Interviewer: The target is an Immunity protein 35 domain-containing protein from Streptomyces.

Target sequence: MFLREALRSALMVNDVPGLRLLQVGDCWDLVRTPADIGLLALAHLRATGATIGPVLYDKPNERLYYAIRTGTLGIWDDLPVRHLSSNSWLVAPGLELMDDWFGGWCELPDDSTLTDVDTLRAALSHPYVLAGQEEPSGACRRQTEYEEAGR

Starting minibinder: MSLEEAVAYAEKKFGVENLEANEQDVEIAGLNKLKDGTLVKAEAVAFLVPEGDDTDVFFFIFDAKSGEVVKAAVIETRNGKYTLEEIPLEQ

Folding the sequences together gives this model.
């Protein structure tokens, strides 16, 4: 089962605003990043044409969650991120909340695509991402995304 | 109801002890709505209870500021399938 399909069948934790309970560590793990670093890494992944799996932007809590394969324990300790595995759960917006003010699913493939672990680590380790600076190549297009998220 | 009161209520209702011994990580995205419509930052905690070869997980969502429990539930996992049953918190 891939993450978009899991959201369709996930148990609803709160009818309003339609939050769903996802188990972590069965089909995929999560990497939680601070939003500034995570958004810069996402811009880098897009600019380099990388394959990108599900990415959740949690704007109120200033975090991003990247879905990756299981079995990566111990490889994330050198980065300012949190690895979530088999003893974890995520309460996340269901598909009915895709237009929510909370940011939402920036990437949600309609298949089992996950972000490659080595590719994600490289993006998060890129000097300007760790410095907290935006990639210059994405600046003009990202202006439109800010206005749409600001409803 | 506070988290401590909700845990004690669940322990009594379900005949379990020491729920806090097996805490699991729970991440909550976004904001949660209180009964009066107010949007708040929420936190959650889960406690694992072994049931033979299966597990039950007691799940609590609470207002991060006040500590007031917004929702409580039991998540049962049987043969790799899980279901959620809400715990009505009444006093």
């Amino acid at each position: 089962m891939f993450l978009r399909e899991a959201l369709r069948s996930a148990l609803m934790v709160n009818d309003v605003p339609g939050l769903r309970l996802l188990q972590v560590g069965d089909c995929w793990d999560l990497v939680r990043t601070p939003a500034d670093i995570g958004l810069l890494a996402l811009a880098h992944l897009r600019a380099t044409g990388a394959t990108i799996g599900p990415v959740l932007y949690d704007k109120p809590n200033e975090r991003l969650y990247y879905a990756i394969r299981t079995g990566t324990l111990g490889i994330w300790d050198d980065l300012p991120v949190r690895h979530l595995s088999s003893n974890s759960w995520l309460v996340a917006p269901g598909l009915e909340l895709m237009d929510d003010w909370f940011g939402g699913w920036c990437e949600l493939p309609d298949d089992s695509t996950l972000t490659d672990v080595d590719t994600l680590r490289a993006a998060l380790s890129h000097p300007y991402v760790l410095a907290g600076q935006e990639e210059p190549s994405g600046a003009c297009r990202r202006q439109t995304e800010y206005e749409e998220a600001g409803r | 109801m506070s988290l401590e009161e909700a845990v004690a209520y669940a322990e009594k209702k379900f005949g379990v002890e020491n729920l806090e011994a097996n805490e699991q990580d729970v991440e909550i995205a976004g904001l949660n709505k209180l009964k009066d419509g107010t949007l708040v930052k929420a936190e959650a905690v889960a406690f694992l209870v072994p049931e033979g070869d299966d597990t039950d997980v007691f799940f609590f969502i609470f207002d991060a500021k006040s500590g007031e429990v917004v929702k409580a539930a039991v998540i049962e996992t049987r043969n790799g399938k899980y279901t959620l049953e809400e715990i009505p918190l009444e006093q």

All structures and changes in binding discussed here are computed, not measured. What does the binder mutation Y82S do?

Designer: It is predicted to bind better and becomes the running best. Tyr82, on binder strand 7, rests against the target's Leu11, whereas serine hardly reaches it. The ring seems dispensable, though the contacts don't explain why removing it helps.

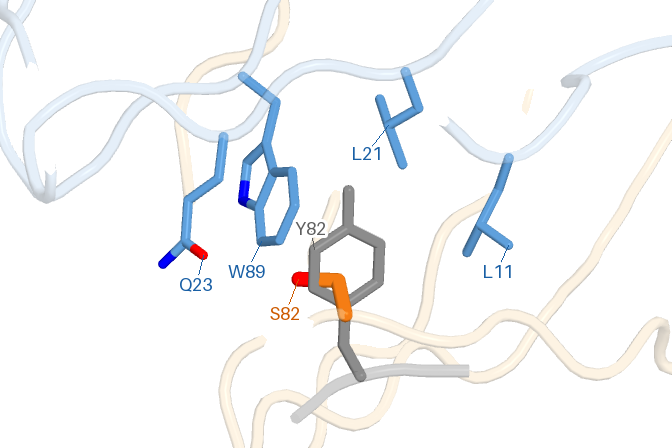
Y82S, with the old side chain in gray, the new one in orange, and target residues Leu11, Leu21, Gln23 and Trp89 in blue. These views use one predicted model apiece and draw its polar contacts as dashes; the description keeps to bonds found in a majority of the models.

Interviewer: What about adding D25L/K33P?

Designer: That variant outperforms in silico, so both mutations carry forward. On binder strand 1, Leu25 trades aspartate's salt bridge with target Arg82 for packing against it, keeping the backbone hydrogen bonds to target Asn87 and Trp89. On strand 2, Pro33 meets target Asn14, where lysine met Val16. Proline may also steady the backbone, but this pair doesn't tell us which mutation helps.

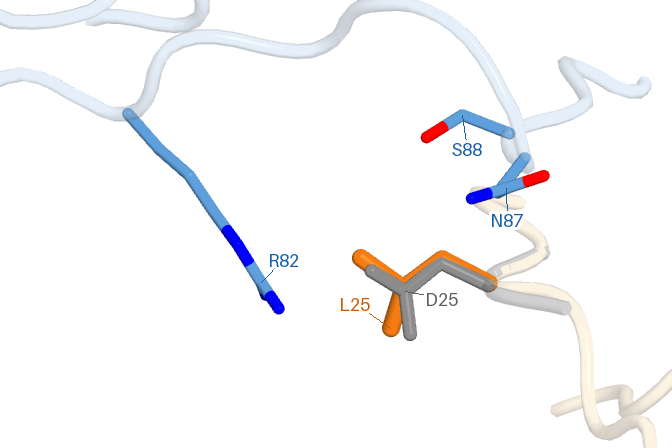
D25L with target residues Arg82, Asn87 and Ser88.

Interviewer: And L25Q/P33H at the same positions?

Designer: It is predicted to bind far worse. The binder's Gln25 keeps the backbone bonds but loses the packing against target Arg82, and His33 only grazes target Val16 instead of resting on Asn14. Binder Lys41 also loses its hydrogen bond to the backbone of target Pro60. Either mutation could be responsible.

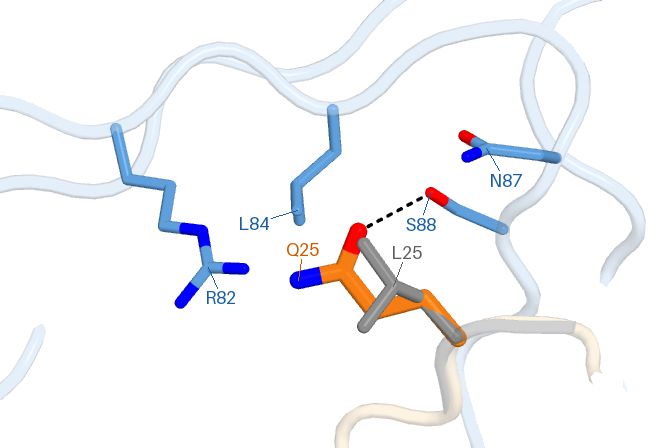
L25Q beside the target's Arg82, Leu84, Asn87 and Ser88.

Interviewer: How does V57E fare?

Designer: It is computed to be highly unfavorable. Val57, on binder strand 5, lies against target Trp89, while glutamate finds no lasting partner. Contacts with target Ser88, Asn61 and Asn14 are lost elsewhere too. A charged group is probably a poor substitute for a small hydrophobic one beside that ring.

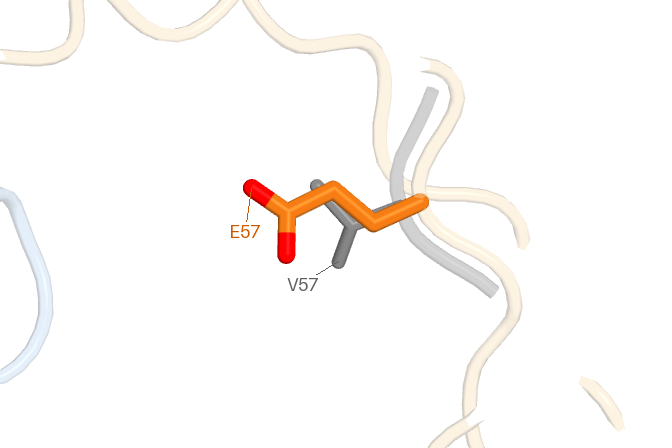
V57E, with the old binder laid onto the new pose and no target residue near enough to draw.

Interviewer: What happens with Q24L/A29S?

Designer: It underperforms badly in silico. Leu24 loses glutamine's contacts with target Asn87 and Trp89, and the binder shifts. Ala29 touched target Asp58 and paired its backbone with Val91; Ser29 instead touches target Tyr65 and pairs with both Trp89 and Val91. Binder Glu27 takes over Leu25's backbone bond to target Asn87. Strand 1 appears to slip out of register, though I can't assign that to one mutation.

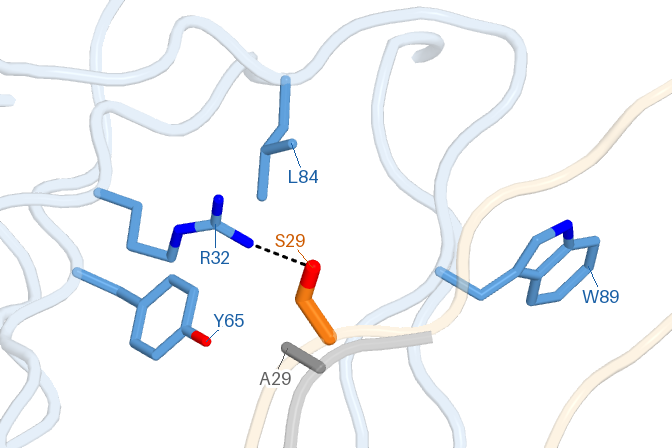
A29S with target Arg32, Tyr65, Leu84 and Trp89, the old binder laid onto the new pose.

Interviewer: And Q24R/S82E?

Designer: Predicted binding is much worse. The binder's Arg24 only skims target Asn87 and Trp89, where glutamine sat snugly, and neighboring Leu25 loses its backbone bond to Asn87 and its contact with target Ser88. Binder Glu82 makes just glancing contact with target Leu11 and Gln23. The start of strand 1 seems to loosen, although either mutation may contribute.

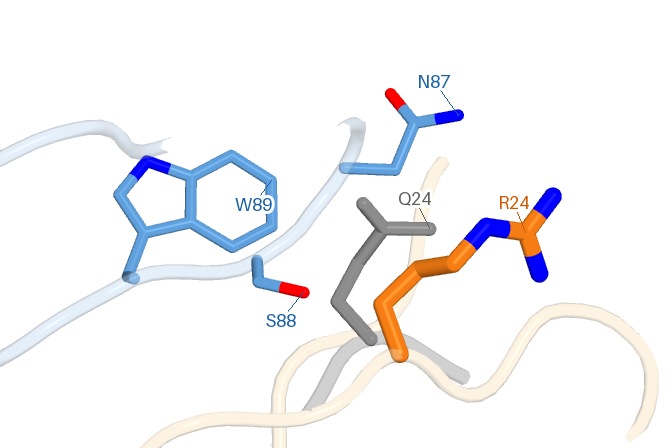
Q24R near target residues Asn87, Ser88 and Trp89.

Interviewer: What does I28T do?

Designer: It is computed to be strongly unfavorable. Like isoleucine, Thr28 on binder strand 1 touches target Val91 and bonds through its backbone to target Asn61. The losses are elsewhere: binder Phe59 leaves target Val13 and Val91 for Trp89, and binder Lys71 loses its hydrogen bond to the Val13 backbone. I infer that isoleucine's nonpolar bulk holds the neighboring hydrophobic cluster in place.

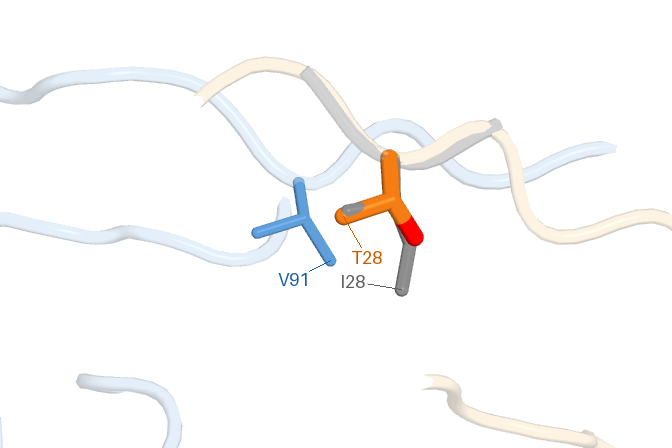
I28T next to the target's Val91.

Interviewer: How about E27V?

Designer: The variant is predicted to bind far worse. The binder's Glu27 forms salt bridges with target Arg32, Arg63 and Arg82, hydrogen-bonds to Tyr65, and lies against Tyr65 and Leu84. Valine offers neither the charge nor the side-chain hydrogen bond, which probably explains the loss. The variant can't be placed reliably on the target, so its own contacts are unknown.

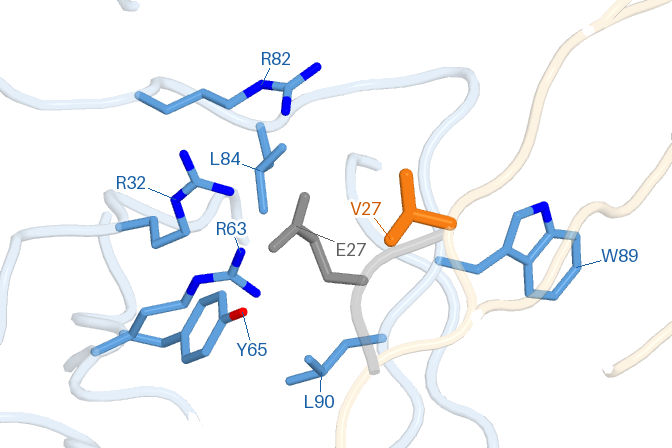
E27V laid onto the earlier design's pose, among target residues including Arg32, Arg63, Tyr65 and Arg82.

Interviewer: What comes of I28S/K41F?

Designer: It underperforms by a wide margin in silico. Binder Ser28 retains only faint contact with target Asn61 and Val91. In a binder loop, Phe41 leans on target Pro60, replacing lysine's hydrogen bond to its backbone. The binder's Phe59 and Lys71 lose the same contacts as with I28T, which points toward position 28 without clearing K41F.

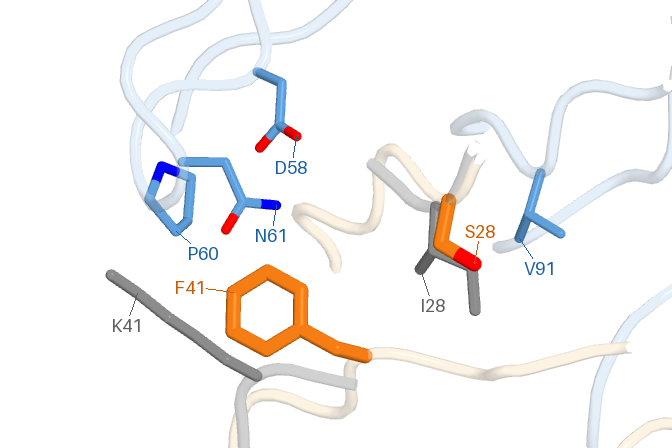
I28S/K41F with target residues Asp58, Pro60, Asn61 and Val91.

Interviewer: And A29H?

Designer: It is computed to be very unfavorable. The binder's Ala29 tucks against target Asp58 while its backbone pairs with target Val91. With histidine, no trustworthy arrangement of the complex emerges. My reading is that a ring won't fit where the strands approach so closely.

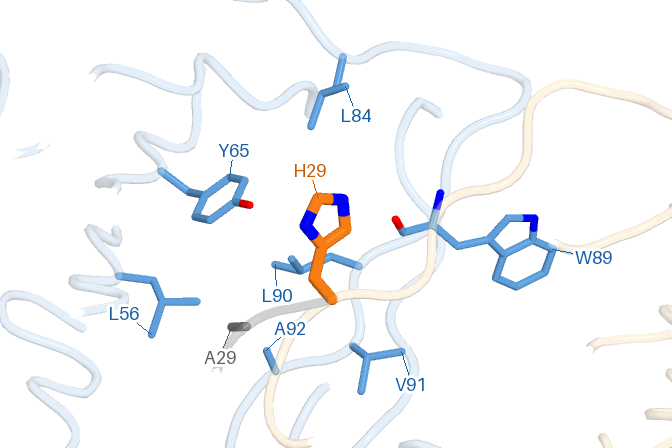
A29H laid onto the earlier design's pose, with target residues including Leu56, Tyr65, Leu90 and Val91.

Interviewer: Where does F59S/I61V land?

Designer: It is predicted to bind much worse. Phe59, on binder strand 5, spans the target's hydrophobic Val13, Leu21 and Val91, while Ile61 only brushes Val13 and Asn14. Neither replacement keeps a stable contact, and binder Lys71 and Ile75 lose their packing against target Val13 and Leu11, respectively. Losing the ring is the likelier cause, but it isn't isolated here.

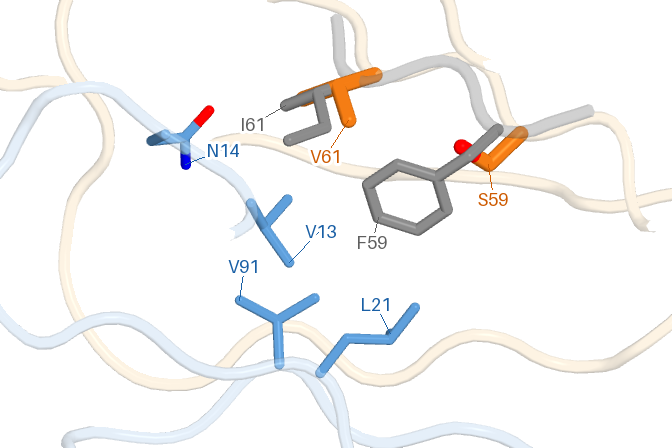
F59S/I61V with the target's Val13, Asn14, Leu21 and Val91.

Interviewer: What about F59W?

Designer: It underperforms in silico. Binder Trp59 still meets target Val13 and Val91 but misses Leu21, and binder Ile75 comes away from target Leu11. Gains elsewhere, including a salt bridge from binder Lys71 to target Asp15, don't compensate. Phenylalanine's shape apparently suits this patch better than a larger ring does.

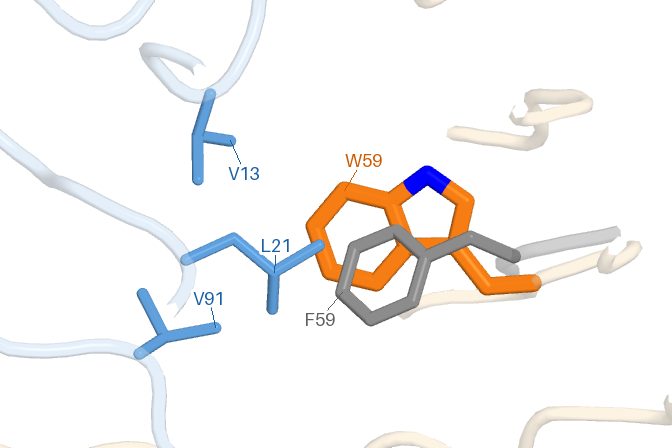
F59W beside target residues Val13, Leu21 and Val91.

Interviewer: How does L25D/P33E compare?

Designer: The pair is computed to be unfavorable. Binder Asp25 restores the salt bridge to target Arg82 and keeps the backbone pairing, while Glu33 exchanges proline's contact with target Asn14 for a light touch on Val16. Since position 25 stays well engaged, I suspect the loss of proline.

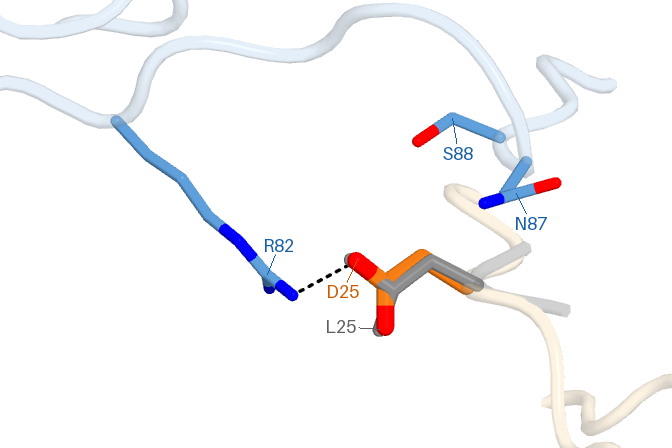
L25D with the target's Arg82, Asn87 and Ser88.

Interviewer: And N32F/T83I?

Designer: This variant is predicted to bind far better and becomes the running best. On binder strand 2, Asn32 hydrogen-bonded to target Asn14; Phe32 instead settles against target Val13 and Leu19. Position 83, on binder strand 7, hardly reaches target Leu11 with either side chain. Covering more hydrophobic surface with phenylalanine is a plausible explanation, although the gain belongs to the pair.

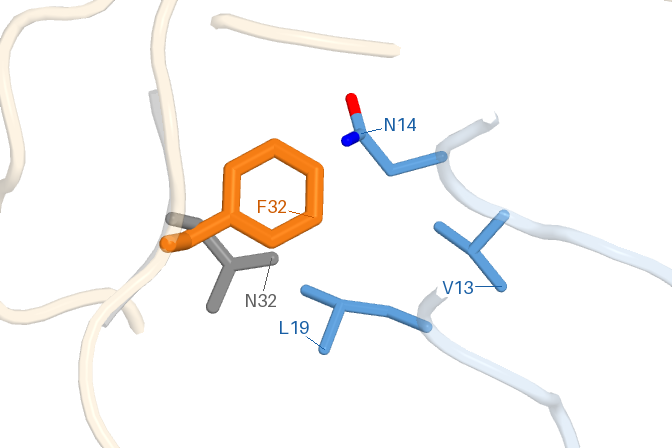
N32F with target residues Val13, Asn14 and Leu19.

Interviewer: What does L25D do alone?

Designer: Predicted binding is essentially unchanged, so the running best keeps leucine. Both residues pair their backbone with target Asn87 and Trp89 and touch Ser88. Aspartate adds the salt bridge to target Arg82, and binder Gln24 gains a hydrogen bond to Asn87, without net benefit. This suggests that position 33 mattered more in the earlier leucine and aspartate swaps, though the background now differs.

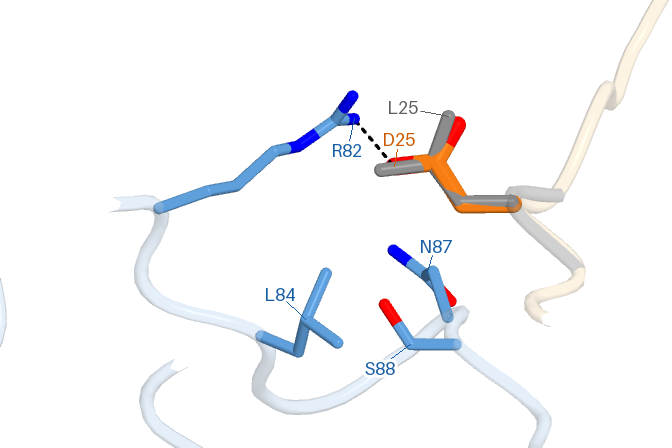
L25D among target residues Arg82, Leu84, Asn87 and Ser88.

Interviewer: How about V57L/S82A?

Designer: In silico, it underperforms the running best. Binder Leu57 only grazes target Trp89, which valine sat against, while Ala82 now contacts that ring. Binder Leu25 loses its backbone bond to target Asn87 and its contact with Ser88, despite some new packing elsewhere. Leucine's different branching may disturb this corner, but the two effects can't be separated.

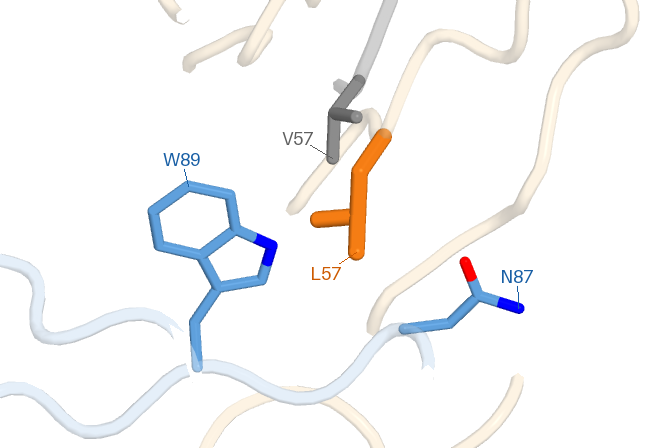
V57L near the target's Asn87 and Trp89.

Interviewer: And F32L/V57F?

Designer: It is predicted to bind worse. Binder Leu32 touches target Asn14 instead of covering Val13 and Leu19. Binder Phe57 reaches target Leu21 as well as Trp89, but the binder's Phe59 loses Leu21, so the two rings may compete for it. Reduced coverage, crowding or both could be at work.

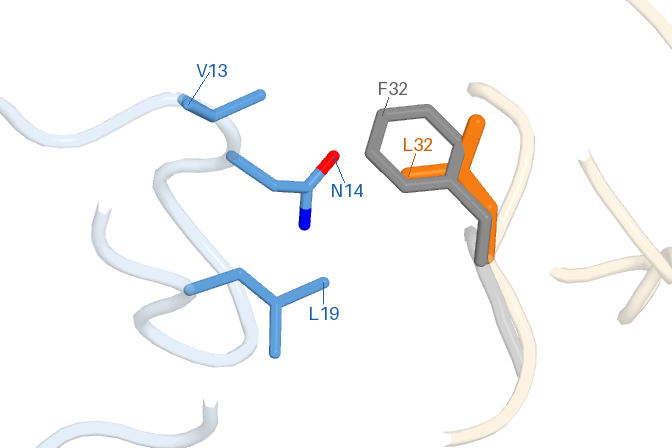
F32L with target residues Val13, Asn14 and Leu19.

Interviewer: Which design comes out best overall?

Designer: The one carrying D25L/N32F/K33P/Y82S/T83I. It is predicted to bind far better than the start, and its interface is modelled with confidence.

Its sequence is: MSLEEAVAYAEKKFGVENLEANEQLVEIAGLFPLKDGTLVKAEAVAFLVPEGDDTDVFFFIFDAKSGEVVKAAVIETRNGKSILEEIPLEQ

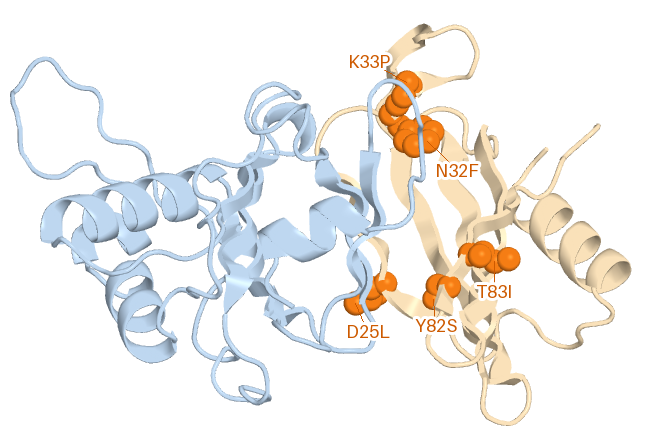
The whole final complex, with the target in pale blue, the binder in pale orange and side chains that differ from the start as orange spheres.

Interviewer: What does this target want from a binder?

Designer: The predictions favor a binder strand, positions 25 to 29, whose backbone pairs with target Asn87, Trp89 and Val91. Along it, they favor glutamate at 27 facing the target's arginines and Tyr65, hydrophobic isoleucine at 28, and small alanine at 29. Position 25 accepts leucine or aspartate.

They also favor well-fitted nonpolar side chains around that strand: binder Phe59 over target Val13, Leu21 and Val91, and binder Val57 against target Trp89. Serine is preferred to tyrosine at binder position 82. With evidence only from paired mutations, they support the binder's Phe32 over target Val13 and Leu19, along with its Pro33 and Gln24.

On the binder, they argue against removing the charge at 27, putting a small polar residue at 28, adding bulk at 29 or 59, and introducing a negative charge at 57.